# Designing a minibinder against interleukin-1

The starting design is a 66-residue helical minibinder modelled against interleukin-1 from Lemuriformes.

Target sequence: MCSLPMARYYTMKDADQKALYVRDGQLLVGDPVADNCCAEKICVLPNRGLDRKKAPILLGIQGGSRCLACVETGDGPSLQLEDVNIEDLYKGGEETTRFTFFQSSSGSAFRLEAAAWPGWFLCGPAEPQQPVRLAKESEPSACTEFYFEQSR

Starting binder: DLEELLARMSERERLMVRSIYYRLIDFVKENGDEDDEEYQNALDELFFIVVFYRLFKARMAELANQ

Co-folded model of the target and the binder:
């Protein structure tokens, strides 16, 4: 009797209604139709290994077979996609922090702070069809607010 | 359906659900039930109710003002 991962799937959009979608192995923000793509269904699970009161979540693409990760690049953290199944992360553990975001509300939108890099948030660039990235909260014009819409 | 029912909840009812969720988190920790899969599944479901329900309702209110 398998207990179920209770993953939920959402499309994500920024404040300008640009959607997150996948093209050529990258997670982009823009108009998916212009790239002959569909909005990506982002797989969401809580990370049970962190304080639930901080709303720790994991974010996956392609059915949860790849996950968003925050990794050090020498110039600060960078957002990357790693080939790991989200179902292998949600029970927690030492290496799951780099995959975790703390969700907070900003009006009706979410902000997603990298758990491994406090003060850095998931950010959609202003230019469409560009990769989602991390930005410091202090960065001027950073677009760190996202809207989740339940799929189906 | 449950999401539709929750979307019609008052602010007071939403705060009650959030309070219940936080108390359940503490209860599971205090009783050493952190490894109990049924409790963890219930907490995961409550997380989506508490966190994502609020965004859905707020988003619907924004669209209604257009």
């Amino acid at each position: 009797m398998c207990s179920l991962p209770m993953a939920r799937y959402y499309t994500m959009k920024d404040a300008d209604q640009k959607a997150l979608y996948v093209r050529d192995g990258q997670l982009l923000v823009g108009d998916p139709v212009a790239d002959n793509c569909c909005a990506e269904k982002i797989c969401v699970l809580p990370n049970r290994g962190l304080d639930r009161k901080k709303a720790p979540i994991l974010l996956g693409i392609q059915g949860g077979s790849r996950c968003l990760a925050c990794v050090e690049t020498g110039d600060g953290p960078s957002l990357q996609l790693e080939d790991v199944n989200i179902e292998d992360l949600y029970k927690g553990g030492e290496e799951t922090t780099r995959f975790t975001f703390f969700q907070s509300s900003s009006g009706s939108a979410f902000r997603l702070e990298a758990a491994a890099w406090p003060g850095w948030f998931l950010c959609g660039p202003a230019e469409p069809q560009q990769p989602v990235r991390l930005a410091k909260e202090s960065e001027p014009s950073a677009c760190t607010e996202f809207y989740f819409e339940q799929s189906r | 359906d449950l999401e539709e029912l929750l979307a019609r909840m008052s602010e007071r009812e939403r705060l009650m659900v959030r309070s219940i969720y936080y108390r359940l988190i503490d209860f599971v920790k205090e009783n050493g039930d952190e490894d109990d899969e049924e409790y963890q599944n219930a907490l995961d479901e409550l997380f989506f109710i508490v966190v994502f329900y609020r965004l859905f309702k707020a988003r619907m209110a924004e669209l209604a003002n257009q």

The binder's third helix supplies most of the interface. Its Glu37, Gln40, Asn41 and Asp44 form a polar network with the target's Arg48 and Arg52, while Phe47, Phe48, Val51 and Phe52 cover a largely hydrophobic surface that includes the target's Tyr10, Pro46, Ile57, Phe110 and Phe148. From the second helix, Tyr22, Ile25 and Asp26 meet the target's Lys53.

Each candidate is compared with the reference, the best design up to that point. All structures and outcomes here are model predictions, with no experimental testing.

## Val51Phe

Val51Phe, in the third helix, is predicted to be harmful. Valine rests against the target's Gln103 and Phe110, but with phenylalanine the complex cannot be modelled reliably. The ring may be too large for that space.

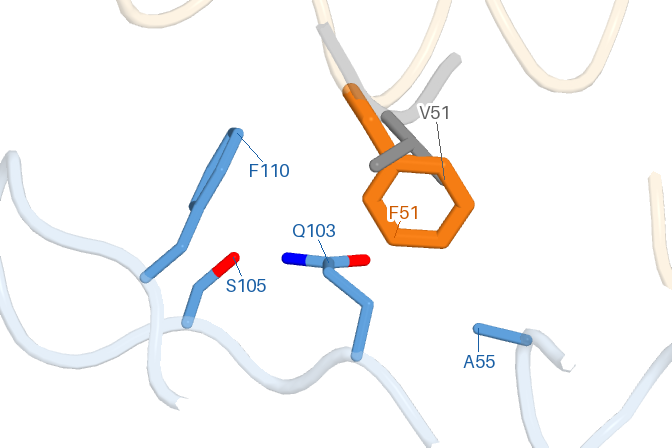
Val51Phe near the target's Ala55, Gln103, Ser105 and Phe110, with the old side chain gray, the new one orange and target residues blue. The close-ups each come from a single predicted structure, whose polar contacts are dashed; a bond that most other predictions lack is treated as absent in the text.

## Glu37Arg

With Glu37Arg, predicted affinity is lower. The third-helix glutamate forms a salt bridge with the target's Arg48, and the candidate has no dependable binding arrangement. Reversing the charge probably turns attraction into repulsion.

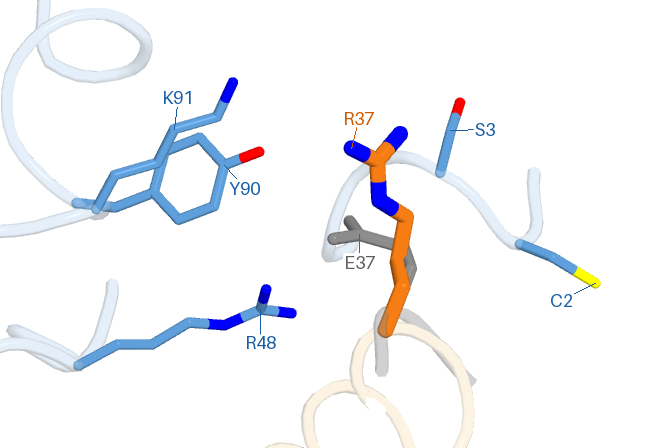
Glu37Arg beside the target's Arg48, Tyr90 and Lys91.

## Leu43Phe

Leu43Phe lowers predicted affinity. This third-helix leucine lies against the target's Arg52, and phenylalanine leaves the binder's placement uncertain. A rigid ring may fit less well there than a branched aliphatic side chain.

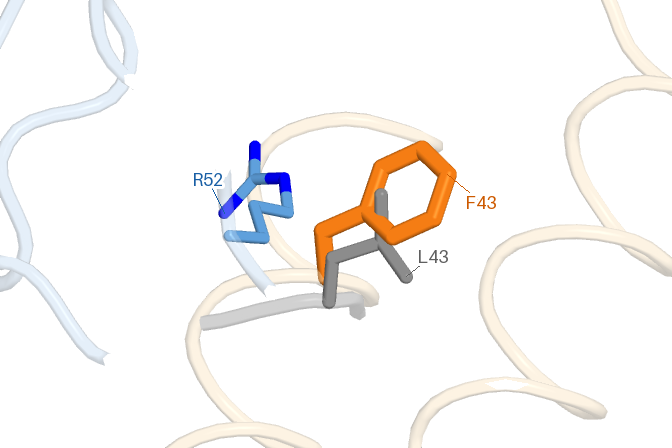
Leu43Phe next to the target's Arg52.

## Leu43Trp

Tryptophan at the same position is also predicted to be harmful. It keeps the contact with the target's Arg52, and the binder's Phe47 gains one with the target's Pro56, so the contacts do not explain the decline. Together, the two aromatic substitutions suggest that extra bulk is unwelcome here.

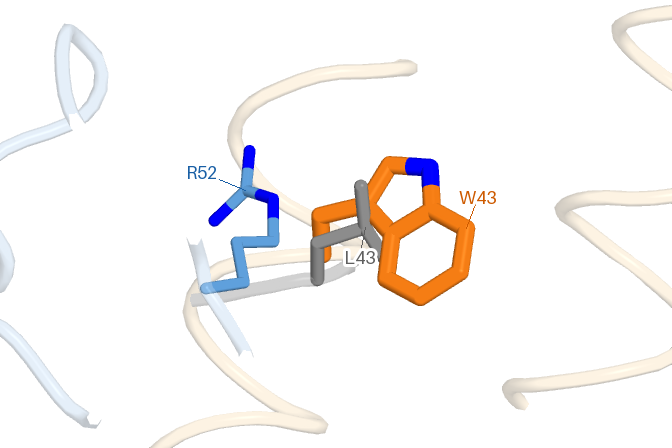
Leu43Trp next to the target's Arg52.

## Arg59Glu

Predicted affinity falls with Arg59Glu, late in the third helix. Arginine has no consistent partner on the target, and glutamate only grazes its Gln150. Elsewhere, the binder's Tyr22 and Asp26 lose the target's Lys53, and Ile25 loses Arg52. A shift in the binder's seating may be costing it these second-helix contacts.

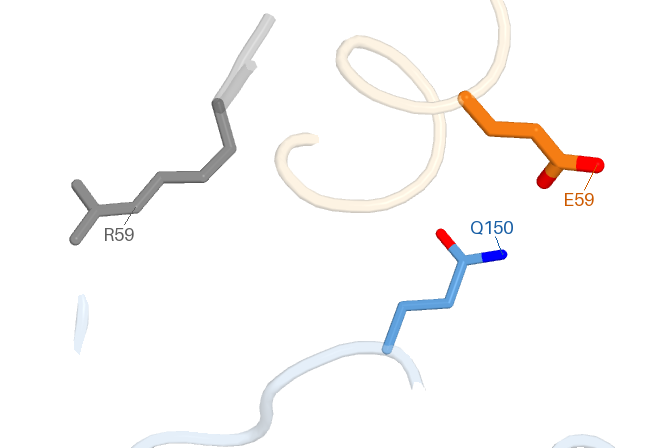
Arg59Glu near the target's Gln150, with the old binder superimposed on the new pose.

## Phe52Trp

The Phe52Trp change is predicted to be harmful. Phenylalanine nestles among the target's Tyr10, Phe110 and Phe148, whereas tryptophan yields no trustworthy model of the complex. Both are aromatic, so size or shape is the likelier problem.

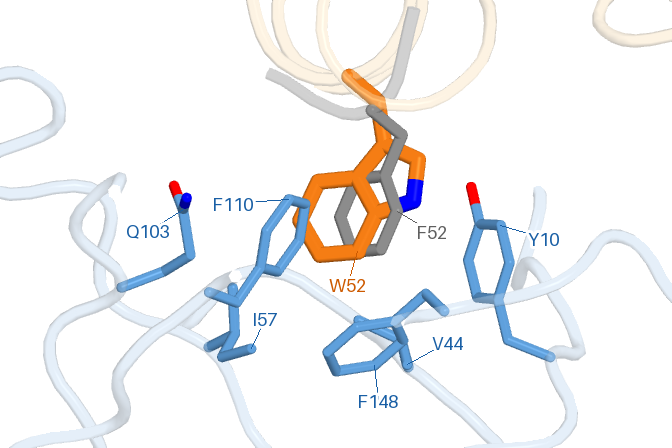
Phe52Trp among the target's Tyr10, Val44, Ile57, Phe110 and Phe148.

## Val51Leu

Val51Leu gives lower predicted affinity. As with phenylalanine, replacing the valine that sits on the target's Gln103 and Phe110 leaves no convincing bound arrangement. Leucine is only one carbon larger and branches further out, which suggests a closely fitted site.

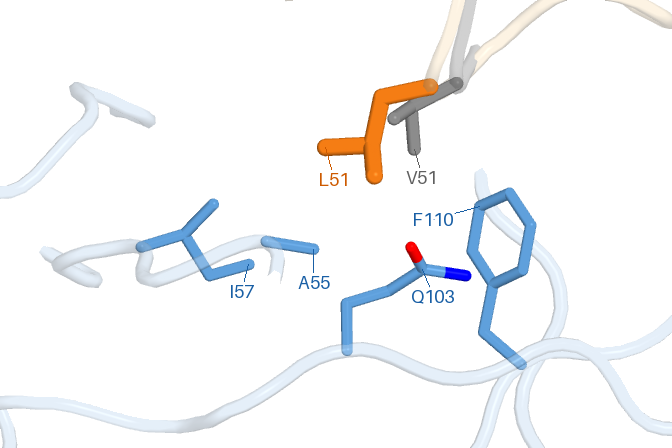
Val51Leu near the target's Ala55, Ile57, Gln103 and Phe110.

## Leu55Pro

Leu55Pro is predicted to be harmless, leaving affinity about level. Neither residue makes lasting contact with the target, although the binder's neighbouring Phe56 now reaches the target's Glu149. Proline often disrupts helices, yet the third helix appears to tolerate it here. The starting design remains the reference.

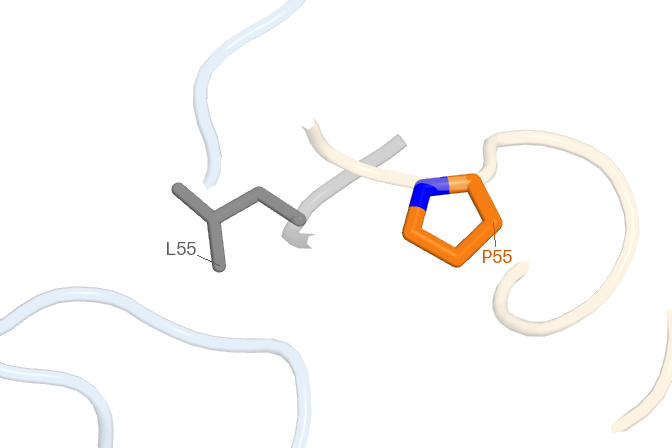
Leu55Pro, with the old binder overlaid on the new pose and no target residue near enough to show.

## Arg14Phe

With Arg14Phe, in the second helix, predicted affinity is far higher. Neither side chain engages the target consistently, and the contact gained, between the binder's Glu3 and the target's Gln150, hardly explains so large an effect. Phenylalanine may act indirectly, by improving packing within the binder. This candidate becomes the reference, and subsequent candidates carry Phe14.

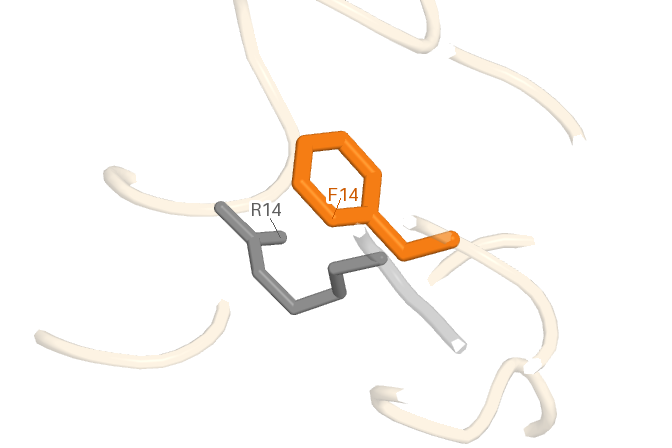
Arg14Phe, with no target residue close enough to appear.

## Asn41Asp

Asn41Asp leaves predicted affinity essentially unchanged. The third-helix hydrogen bond to the target's Arg48 becomes a salt bridge, and the binder's Glu37 gains a salt bridge with the target's Lys91. Since Glu37 and Asp44 already pair with Arg48 in the starting design, another acid may add little. The change is not kept.

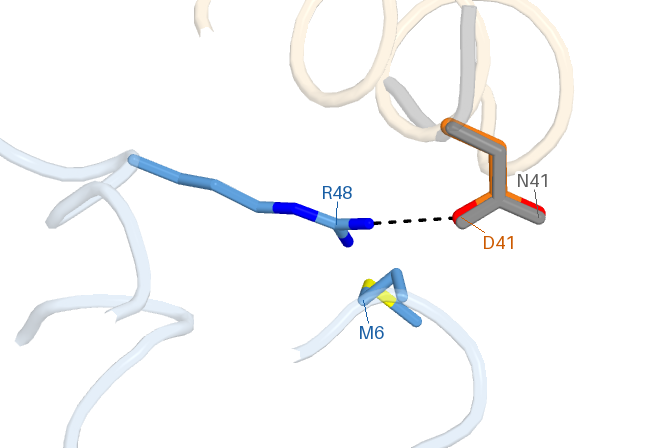
Asn41Asp beside the target's Met6 and Arg48.

## Ile25Trp

Ile25Trp is predicted to be very harmful. Like isoleucine, the second-helix tryptophan lies against the target's Arg52 and Lys53. It also forms a hydrogen bond to the target's Asp51, while the reference's salt bridge from binder Lys29 to that aspartate disappears. This exchange does not clearly account for the size of the drop; the bulky ring may strain the fit against the target.

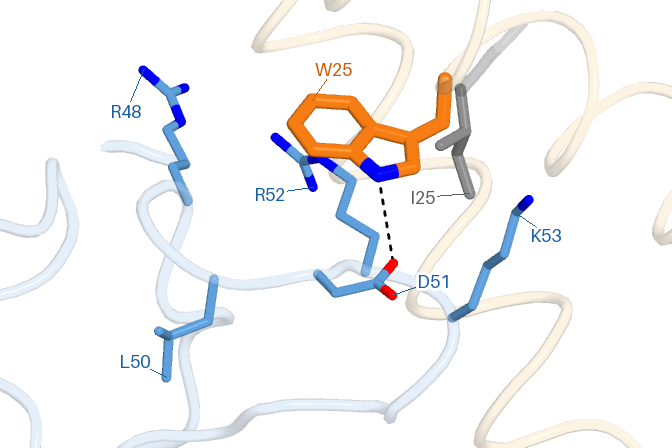
Ile25Trp near the target's Arg48, Leu50, Asp51, Arg52 and Lys53.

## Glu45Ala

Glu45Ala, in the third helix, is predicted to be harmless. Glutamate only brushes the target's Met6, and alanine has no regular partner. The salt bridge between the binder's Lys29 and the target's Asp51 is lost here too, suggesting that its loss alone does not explain Ile25Trp. The reference stays the same.

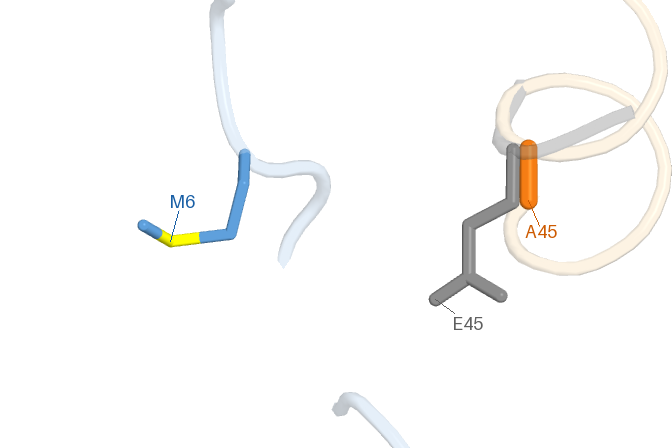
Glu45Ala near the target's Met6.

## Phe48Arg

Predicted affinity is lower for Phe48Arg. In the reference, phenylalanine covers the target's Arg8, Val44 and Pro46. Arginine retains the contact with Arg8 alone and brings its own positive charge close to it. Lost hydrophobic packing and charge repulsion probably both contribute.

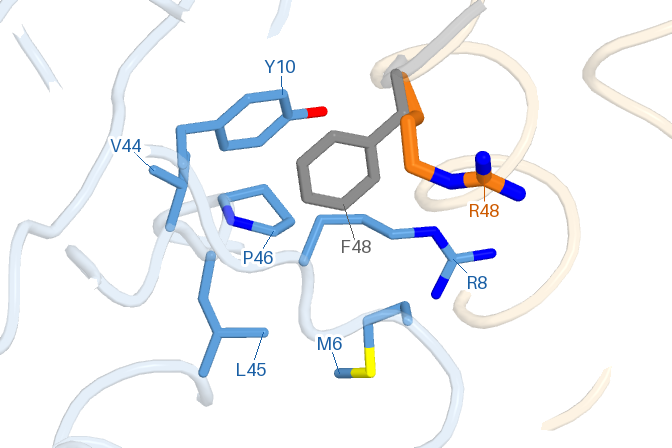
Phe48Arg facing the target's Arg8, Tyr10, Val44 and Pro46.

## Glu62Ala

Glu62Ala, near the binder's C-terminus, is predicted to be harmful. Neither residue holds a contact with the target, but the interface shifts. The binder's Phe48 gains the target's Tyr10 and Arg54 gains Ser108, while Glu3 loses Gln150, Tyr22 loses Lys53 and Ile25 loses Arg52. As with Arg59Glu, the decline accompanies a loosening of the second helix, though how this distant change would cause that is unclear.

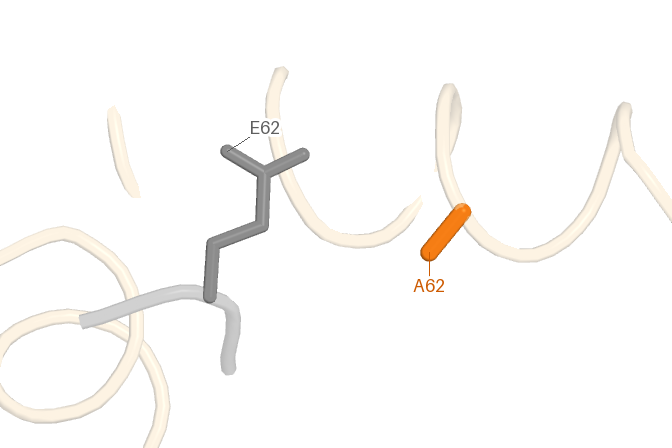
Glu62Ala, with the old binder superimposed on the new pose and no target residue within drawing range.

## Glu3Asn

Glu3Asn, in the first helix, makes little difference to predicted affinity. Glutamate rests on the target's Gln150, which the shorter asparagine scarcely reaches. That contact therefore seems minor, and an unlikely source of the Arg14Phe gain. Glu3 is retained.

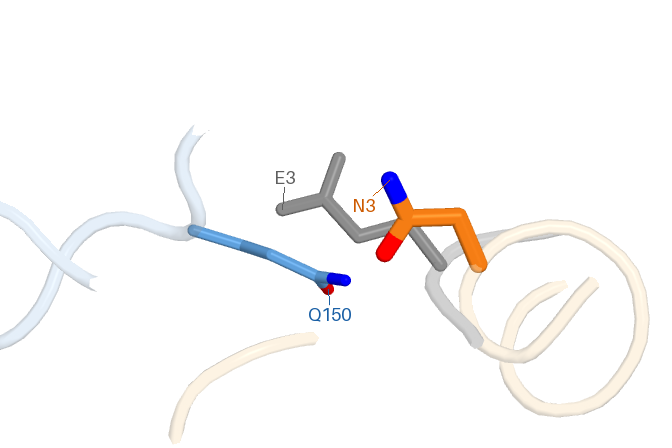
Glu3Asn beside the target's Gln150.

## Leu55Pro with Phe14 present

Applied to the reference carrying Phe14, Leu55Pro is predicted to be helpful. In this background, leucine contacts the target's Phe110 and Phe148; proline keeps Phe110 and trades Phe148 for Ser108. The binder's Ala58 also settles against the target's Gly107, and Glu62 forms a hydrogen bond to Ser108, although binder Lys29 loses its salt bridge with the target's Asp51.

Proline may bend the end of the third helix toward the target's Gly107–Ser108 loop. The same change is neutral in the starting design, so its benefit appears to depend on Phe14. This candidate becomes the reference.

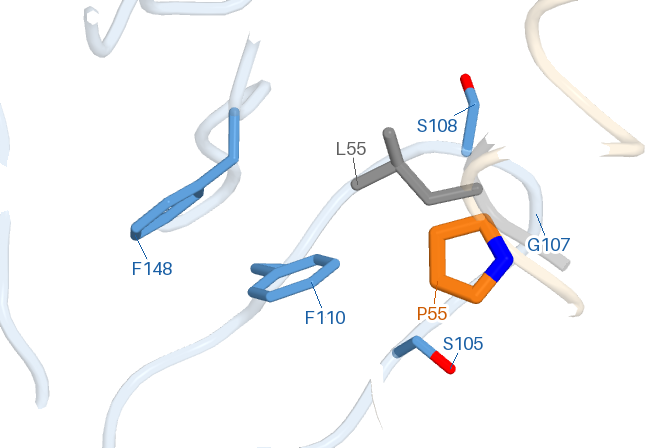
Leu55Pro near the target's Ser105, Gly107, Ser108, Phe110 and Phe148.

## The resulting design

The best design overall combines Arg14Phe and Leu55Pro. Its predicted affinity is far higher than that of the starting design, and its interface is modelled with confidence.

Final binder: DLEELLARMSEREFLMVRSIYYRLIDFVKENGDEDDEEYQNALDELFFIVVFYRPFKARMAELANQ

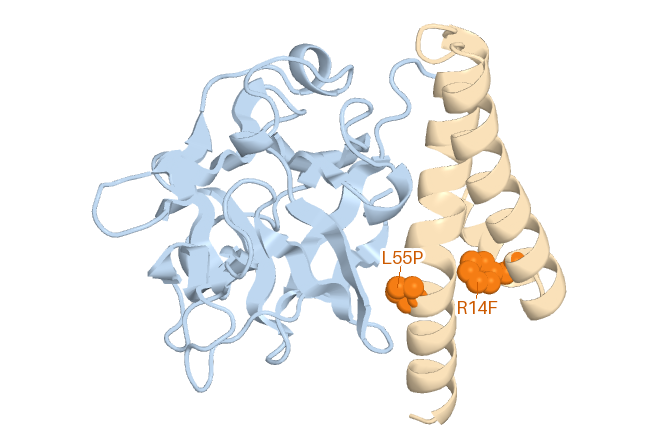
The whole final complex, with the target pale blue, the binder pale orange and the side chains of Phe14 and Pro55 as orange spheres.

## What this target wants from a binder

The predictions favor closely fitted hydrophobic side chains on the binder's third helix: Phe48 over the target's Val44 and Pro46, a compact Val51 against Gln103 and Phe110, and Phe52 among Tyr10, Phe110 and Phe148. Phe47 completes this surface against the target's Pro46, Ala55 and Ile57, though no candidate varies it.

At the target's Arg48, Arg52 and Lys53, the models favor acidic and polar partners, supplied by the binder's Asp26, Glu37, Gln40, Asn41 and Asp44; aspartate serves about equally well at position 41. Alongside these, the aliphatic Ile25 and Leu43 fare better than the aromatic replacements tried.

Beyond this core, the predictions favor Phe14 and, with it, Pro55, which appears to bring the binder's tail against the target's Gly107 and Ser108. Binder positions 3 and 45 tolerate the smaller residues tried.

The changes to avoid, on these predictions, are extra bulk at binder positions 25, 43, 51 and 52, and positive charge at 37 or 48, where it faces target arginines. Arg59 and Glu62 are also best kept, since even a residue with no direct contact can influence how the binder is predicted to sit.